# Side chains at a minibinder interface with NADH-dependent FMN reductase

The target is NADH-dependent FMN reductase from Bacillales.

Target sequence: MTKAVIINGSNSKNSRVTAIHEKVENHFIAQGVEVHSNYIHELPATDLLTANFSSKQIQSENEHVKEADFIVILTPIYKASYTGILKTYLDLLPQKALLDKAILPIAVGGSISHLLALEYALKPVLAVLGATSITNSVYIVDKQIIRLEEGGFAIEEEAISRLEAQLNQLQQAFIVN

Starting binder: SGEPMTPDDRELTREMMAAYMNAVRQVLAVGGPDVRELLAEVKRIHVEEYRAAMEARWRARQQ

Modelled complex:
């Protein structure tokens, strides 16, 4: 069974990032891929802040990464980059944790010009973790994720199209390379 | 420099150009009134990062 992990660097589930997370989950489920969701902000804050490599909860998340074929790294943009909380989790992954994984970074933010700066901040970290198969990142602009009056969010069709195209390319990168 | 690019330099150049083109495609796909400014900003970031990467590799080879 093909397996995916979504590593979510958002600081809250009450955010536009959750709408993207759920769309990615639904894409994998529709493709018959087993999905595990890692909401980093739900991990023990003290373990993240003190870099506690012995944390059982963080070790459990790392086992999901070890077993996964696909890794989606999903982050809002803070200060033109990925979130600090995402980095605290990435620091606790073992050496070569991302070797032989197909990886898709997804960013959600206010200015799409930050996509390239994010790529140059994040890719070196992923490379140190052994990543060799990183698909083109997707940037979703905040205004493309619309809060509904009844609750929840709607994603504009253009953003959905780009997201699905890159999710499909993630699967092609895994198969062909 | 007068030093020829190594195979690793050529690979990094291809990778950074691919990332740049991916950013350009997404700026164009989203569109809007700021497209020209966003494209200029993305180009500036690419040029700065590429120059820095090539200089760092040159300096490392001088060790």
């Amino acid at each position: 069974m093909t397996k995916a992990v979504i590593i979510n660097g958002s600081n809250s589930k009450n955010s536009r990032v959750t709408a993207i997370h759920e769309k990615v989950e639904n894409h994998f489920i529709a493709q018959g891929v087993e999905v595990h969701s890692n909401y980093i902000h739900e991990l023990p804050a003290t373990d993240l802040l003190t870099a506690n490599f012995s944390s059982k909860q963080i070790q459990s998340e790392n086992e999901h990464v070890k077993e996964a074929d696909f890794i989606v790294i999903l982050t809002p943009i803070y200060k033109a980059s990925y979130t600090g909380i995402l980095k605290t989790y990435l620091d606790l992954l073992p050496q070569k944790a991302l070797l032989d994984k197909a990886i898709l970074p997804i960013a959600v933010g206010g200015s799409i010009s930050h996509l390239l700066a994010l790529e140059y901040a994040l890719k070196p970290v992923l490379a140190v973790l052994g990543a060799t198969s990183i698909t083109n990142s997707v940037y979703i602009v905040d205004k493309q994720i619309i809060r509904l009056e009844e609750g929840g969010f709607a994603i504009e069709e253009e953003a959905i199209s780009r997201l699905e195209a890159q999710l499909n390319q993630l699967q092609q990168a895994f198969i062909v390379n | 420099s007068g030093e020829p690019m190594t195979p690793d330099d050529r690979e990094l150049t291809r990778e950074m150009m691919a990332a740049y083109m991916n950013a350009v495609r997404q700026v164009l796909a989203v569109g809007g009134p700021d497209v020209r400014e966003l494209l200029a900003e993305v180009k500036r970031i690419h040029v700065e990062e590429y120059r820095a990467a090539m200089e760092a590799r040159w300096r490392a080879r001088q060790q």

All structures and effects described here are a model's predictions, plausible but untested by experiment.

## Along the binder's first helix

What does A to L at position 19 do? Predicted affinity is about the same as for the starting design. Alanine only grazes the target's L116, E119 and Y120. Leucine rests against the latter two and reaches K123, but the added contact brings no clear gain.

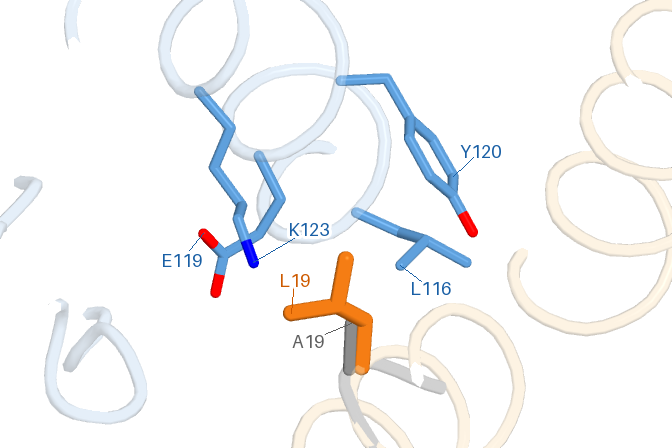
A to L at position 19 near target L116, E119, Y120 and K123, with the old side chain gray, the new one orange and the target blue. Only one of the repeated predictions is pictured each time, with dashes for its possible hydrogen bonds; the text follows the consensus of the predictions, so the two can differ.

How does A to E at position 23 fare? Predicted affinity decreases sharply. Alanine sits lightly against the target's L115 and L116, and with glutamate the model finds no reliable binding arrangement. A larger, charged group probably fits poorly beside these leucines.

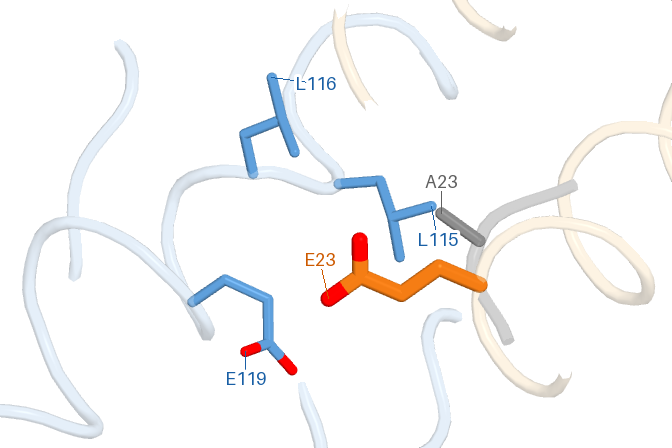
A to E at position 23, near target L115, L116 and E119.

And A to K at position 29? The substitution is computed to be unfavorable. Alanine brushes the target's E158 and R162, while the lysine variant cannot be placed with confidence. Lysine could in principle pair with E158, but repulsion from R162 or crowding may matter more.

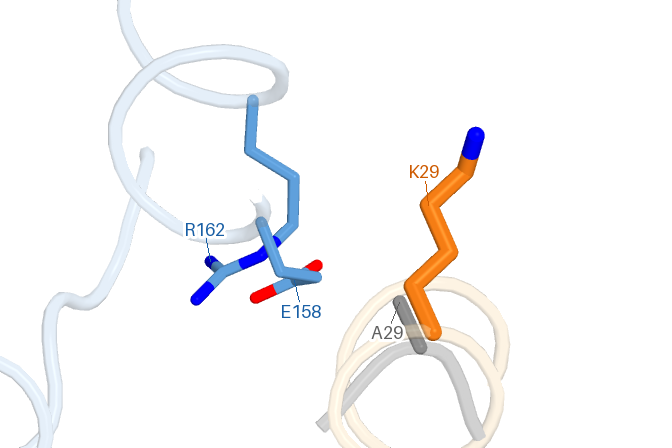
A to K at position 29, near target E158 and R162.

What about A to M at position 19? The prediction is essentially level. Like leucine, methionine extends to the target's E119, Y120 and K123, and binder I45 also gains contact with Y120. Position 19 seems to tolerate larger nonpolar side chains without rewarding them.

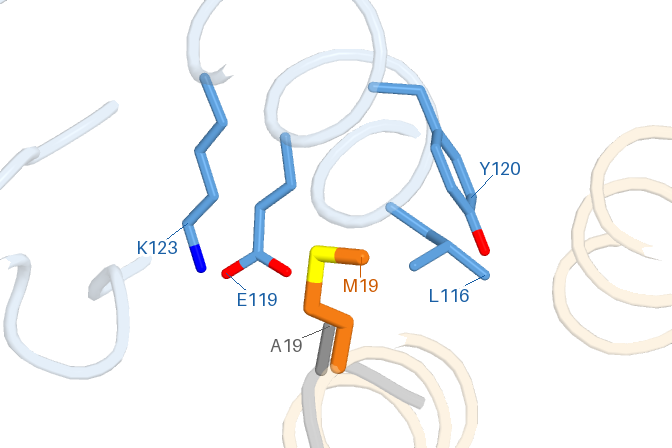
A to M at position 19, near target L116, E119, Y120 and K123.

## Where the two helices meet the target

What follows from V to Q at position 42? Predicted affinity hardly moves. Valine lies against the target's S113, whereas glutamine hydrogen-bonds to the backbone of S113 and L116. Binder H46 gains a hydrogen bond to the target's Y120, but binder E41 loses touch with S113. The gains may merely offset the losses, and valine stays.

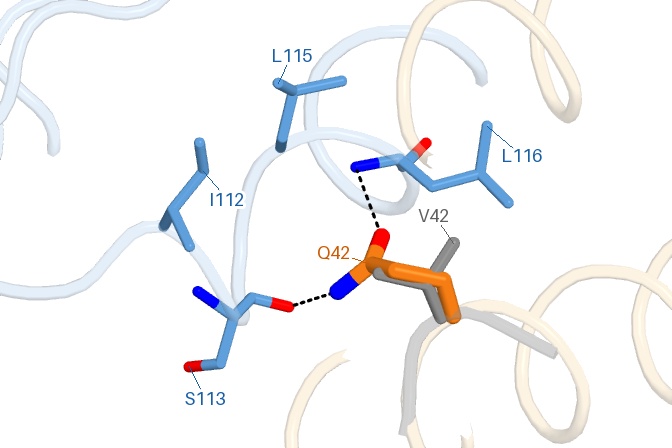
V to Q at position 42, near target I112, S113, L115 and L116.

What is the effect of Y to K at position 20? The variant comes out far behind in the prediction. Tyrosine covers the target's L116, and with lysine no dependable complex emerges. A flexible, charged chain is probably a poor replacement for a broad ring over a nonpolar surface.

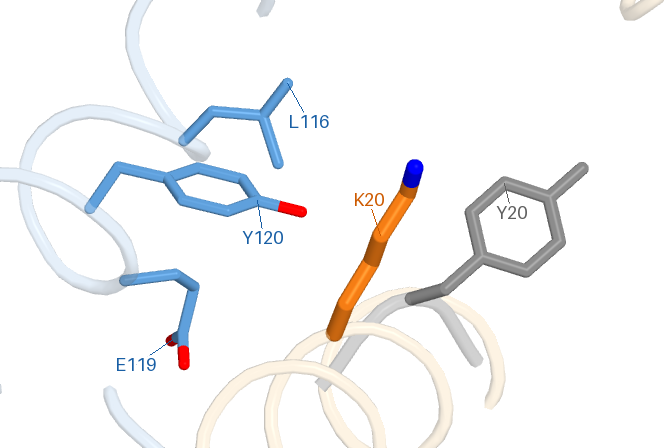
Y to K at position 20, near target L116, E119 and Y120.

How about Q to A at position 26? Predicted affinity decreases. Glutamine hydrogen-bonds to the target's R162 and to the backbone of S137 and Y139. Alanine's side chain can do none of this, which may be why the binder's placement becomes uncertain.

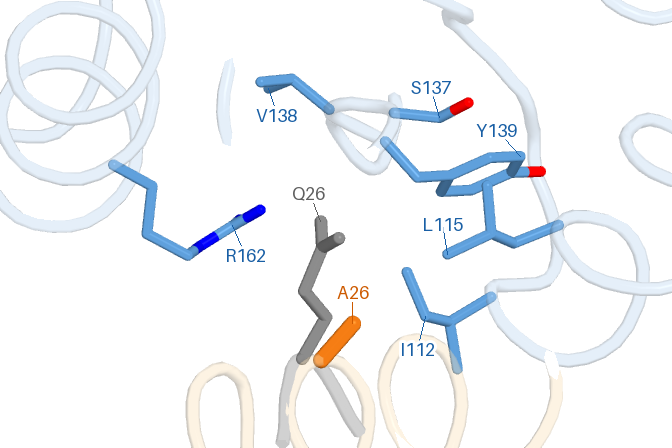
Q to A at position 26, near target S137, Y139 and R162.

What happens with L to E at position 38? This step is computed to be favorable. Leucine only leans on the target's I112. Glutamate keeps that contact and adds hydrogen bonds to S111 and S113, including the backbone of S113, while binder I45 reaches the target's Y120. The serines plausibly suit a carboxylate on a nonpolar stem. This variant becomes the best design so far.

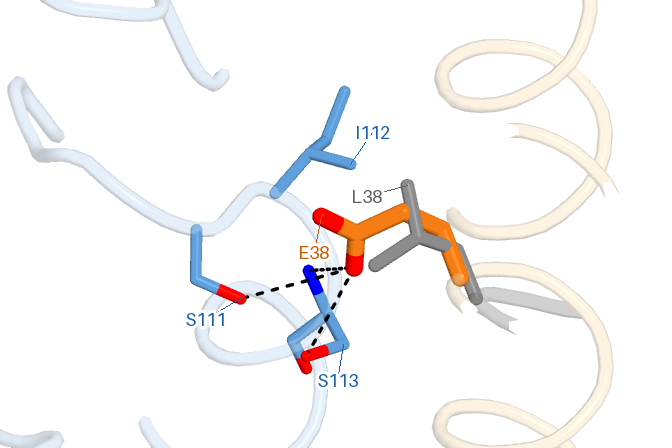
L to E at position 38, near target S111, I112 and S113.

What do V to Y at position 30 and H to Y at position 46 do together? The pair comes out ahead in the prediction, and both are carried forward. Y30 retains valine's contacts with the target's I112 and V141 and extends to Q144. Position 46 only skims the target's L116 and Y120, before and after. Elsewhere, the backbone of binder M16 gains a hydrogen bond to Y120, and binder E38 loses its bond to S111. The ring at 30 may cover more surface, but neither substitution is tested alone, so the credit cannot be divided.

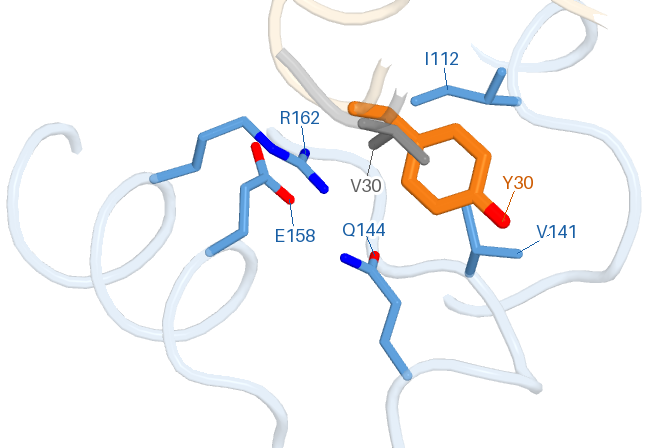
V to Y at position 30, near target I112, V141 and Q144.

Where does N to H at position 22 lead? Predicted affinity increases, and histidine joins the best design so far. Both side chains lie against the target's N136 and hydrogen-bond to the backbone of S137. Binder A29 now meets the target's R162, while binder Q26 loses its bonds to the backbone of S137 and Y139. The ring may seat the helix a little differently, though the contacts do not clearly explain the gain.

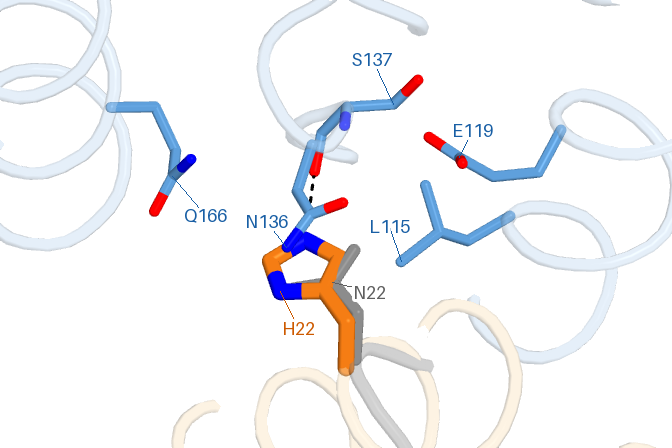
N to H at position 22, near target N136 and S137.

## The second helix and its neighbors

What does A to E at position 53 change? It is computed to be strongly unfavorable. Alanine has no lasting contact with the target, yet the glutamate variant cannot be docked reliably. The contacts offer no explanation.

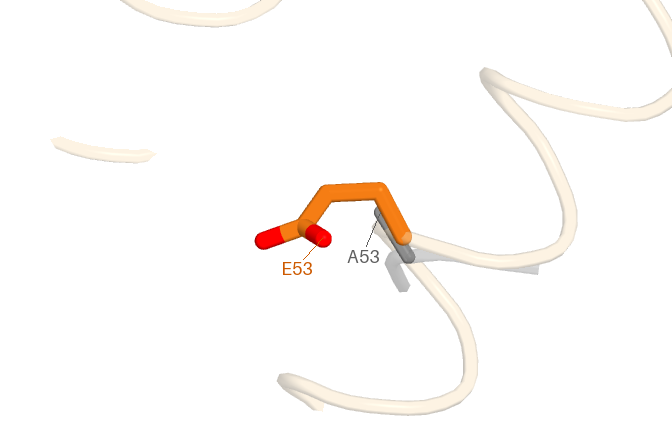
A to E at position 53, with no target residue close enough to draw.

How do M to Q at position 21 and E to A at position 49 fare as a pair? They come out about even with the best design so far in the prediction, and neither is kept. Position 21 stays clear of the target in both forms, and alanine at 49 still touches the target's Y120, as glutamate does.

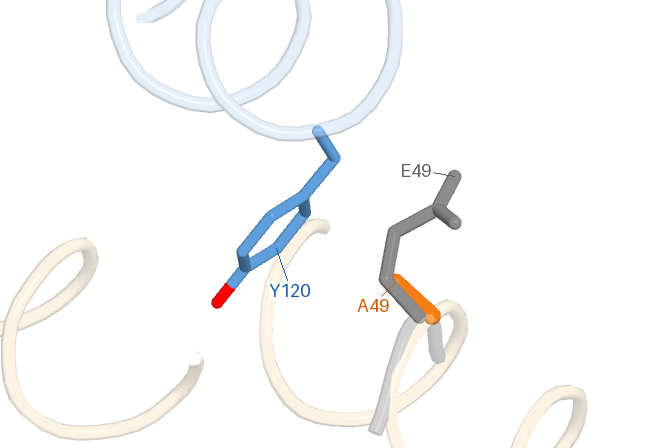
E to A at position 49, near target Y120.

And E to A at position 49 alone? Predicted affinity falls steeply. Contact with the target's Y120 persists, but the first helix's contacts shift. Binder Q26 loses the target's V138 and its hydrogen bond to R162, binder A29 also loses R162, and binder Y30 settles against E158 and R162. Why the same substitution is tolerated alongside Q21 is unclear, so the importance of E49 seems to depend on context.

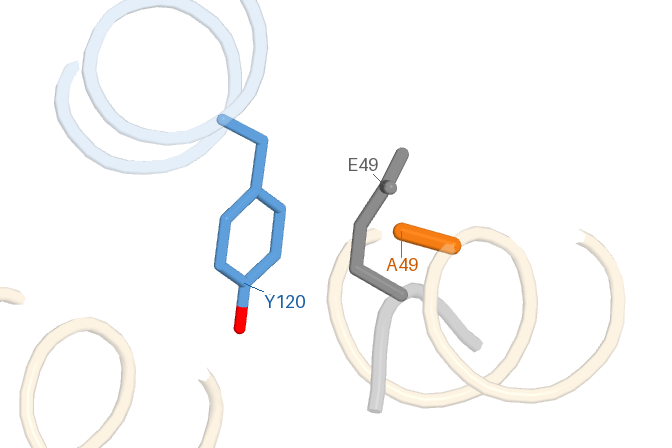
E to A at position 49, beside target Y120.

What comes of I to N at position 45? The prediction puts this variant far behind. Isoleucine spans the target's L116, A117 and Y120, and asparagine leaves the complex poorly defined. A polar amide probably cannot replace this hydrophobic packing.

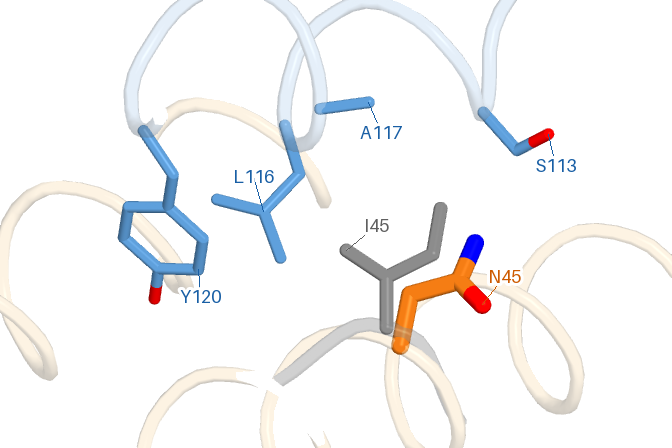
I to N at position 45, laid onto the earlier design's pose near target L116, A117 and Y120.

## Around the target's Y120 and R162

What about Y to I at position 30 with P to E at position 33? Together they are computed to be highly unfavorable. Isoleucine keeps the target's I112, V141 and Q144 and adds R162, but the bond from this position's backbone to E158 disappears. In the binder's loop, proline grazes the target's K143 and glutamate makes no stable contact. Binder Q26 regains its bonds to the target's backbone but loses L115 and V138. Losing either the aromatic ring or the rigid proline could be responsible.

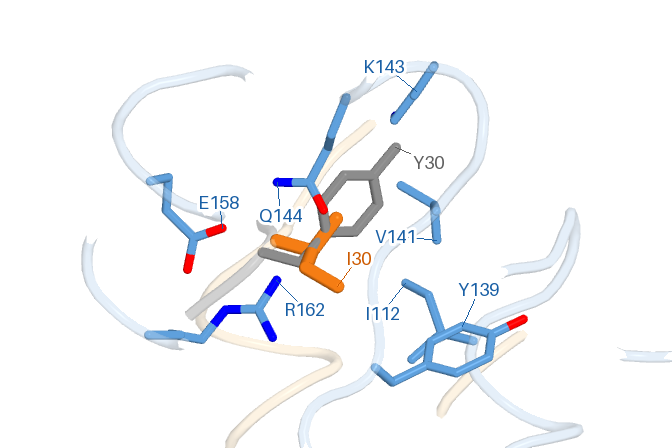
Y to I at position 30, near target I112, V141, Q144, E158 and R162.

What does E to V at position 49 do? Predicted affinity decreases. Valine touches the target's Y120 just as glutamate does, so the contacts leave the drop unexplained. With M21 in place, both replacements tried for E49 fall behind in the prediction.

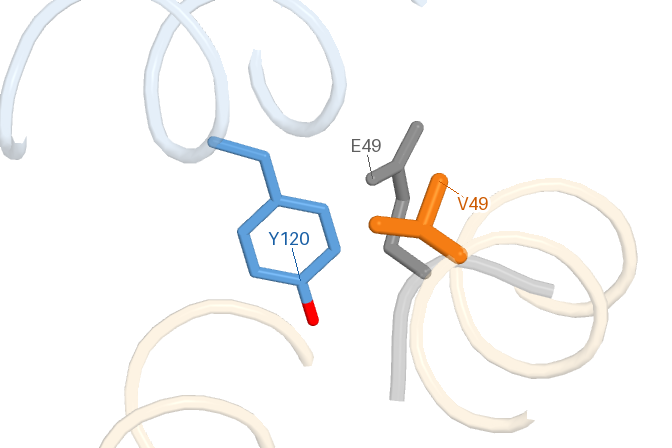
E to V at position 49, near target Y120.

How does Q to W at position 26 turn out? The predicted loss is large. Glutamine now nestles against the target's L115 and V138 and hydrogen-bonds to R162, while tryptophan yields no trustworthy placement. Taken with the alanine result, this suggests a site suited to a medium-sized polar side chain.

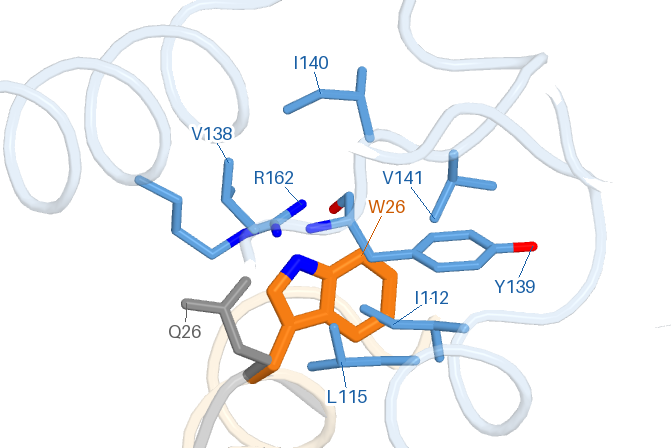
Q to W at position 26, laid onto the earlier design's pose near target L115, V138 and R162.

What results from A to L at position 29 with I to G at position 45? The pair lands far behind in the prediction, with no well-defined complex. A29 normally rests on the target's R162, and I45 on L116, A117 and Y120. Leucine may crowd the arginine, while glycine removes a side chain and may loosen the helix. Their separate effects are unknown.

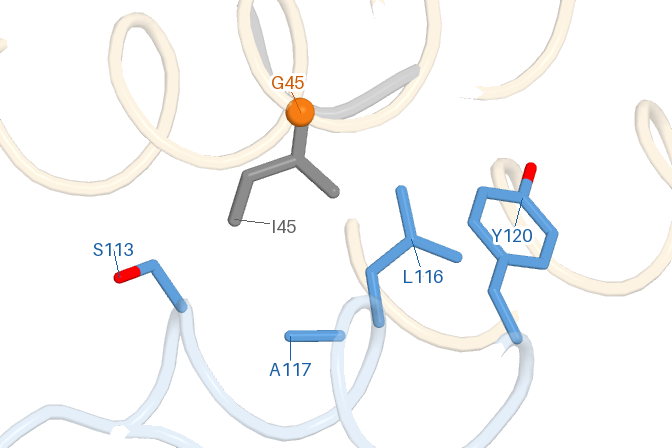
I to G at position 45, laid onto the earlier design's pose near target L116, A117 and Y120.

## What this target wants from a binder

The best design overall carries H22, Y30, E38 and Y46. It has a confidently modelled interface and comes out far ahead of the start in the prediction.

Final binder: SGEPMTPDDRELTREMMAAYMHAVRQVLAYGGPDVREELAEVKRIYVEEYRAAMEARWRARQQ

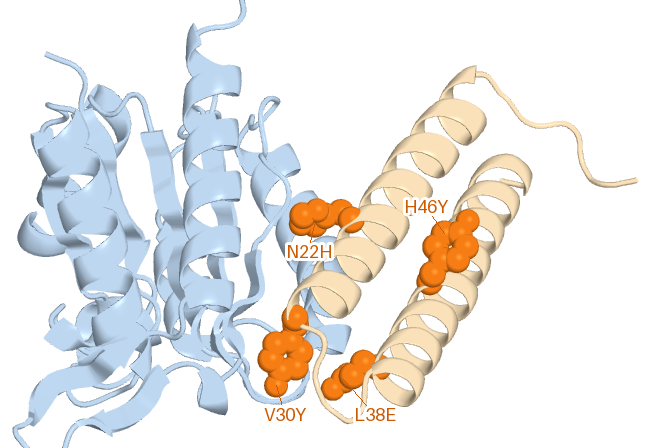
The final complex, with the target pale blue, the binder pale orange and side chains that differ from the start as orange spheres.

The predictions favor a nonpolar center. Binder Y20, A23 and I45 cover the target's patch around L116, M16 meets Y120, and V27 and Y30 lie against I112. The ring at 30 is favored only as part of a pair with Y46.

Around that center, they favor well-placed hydrogen bonds: binder H22 to the backbone of target S137, binder Q26 to target R162, and binder E38 to target S113. Glutamate is the safest choice tried at 49, and alanine at 23, 29 and 53. Positions 19 and 42 accept the alternatives tried without predicted benefit.

The predictions argue against lysine at 20 or 29, glutamate at 23 or 53, a polar replacement at 45, and a tiny or bulky residue at 26. Extra contacts alone do not ensure higher predicted affinity.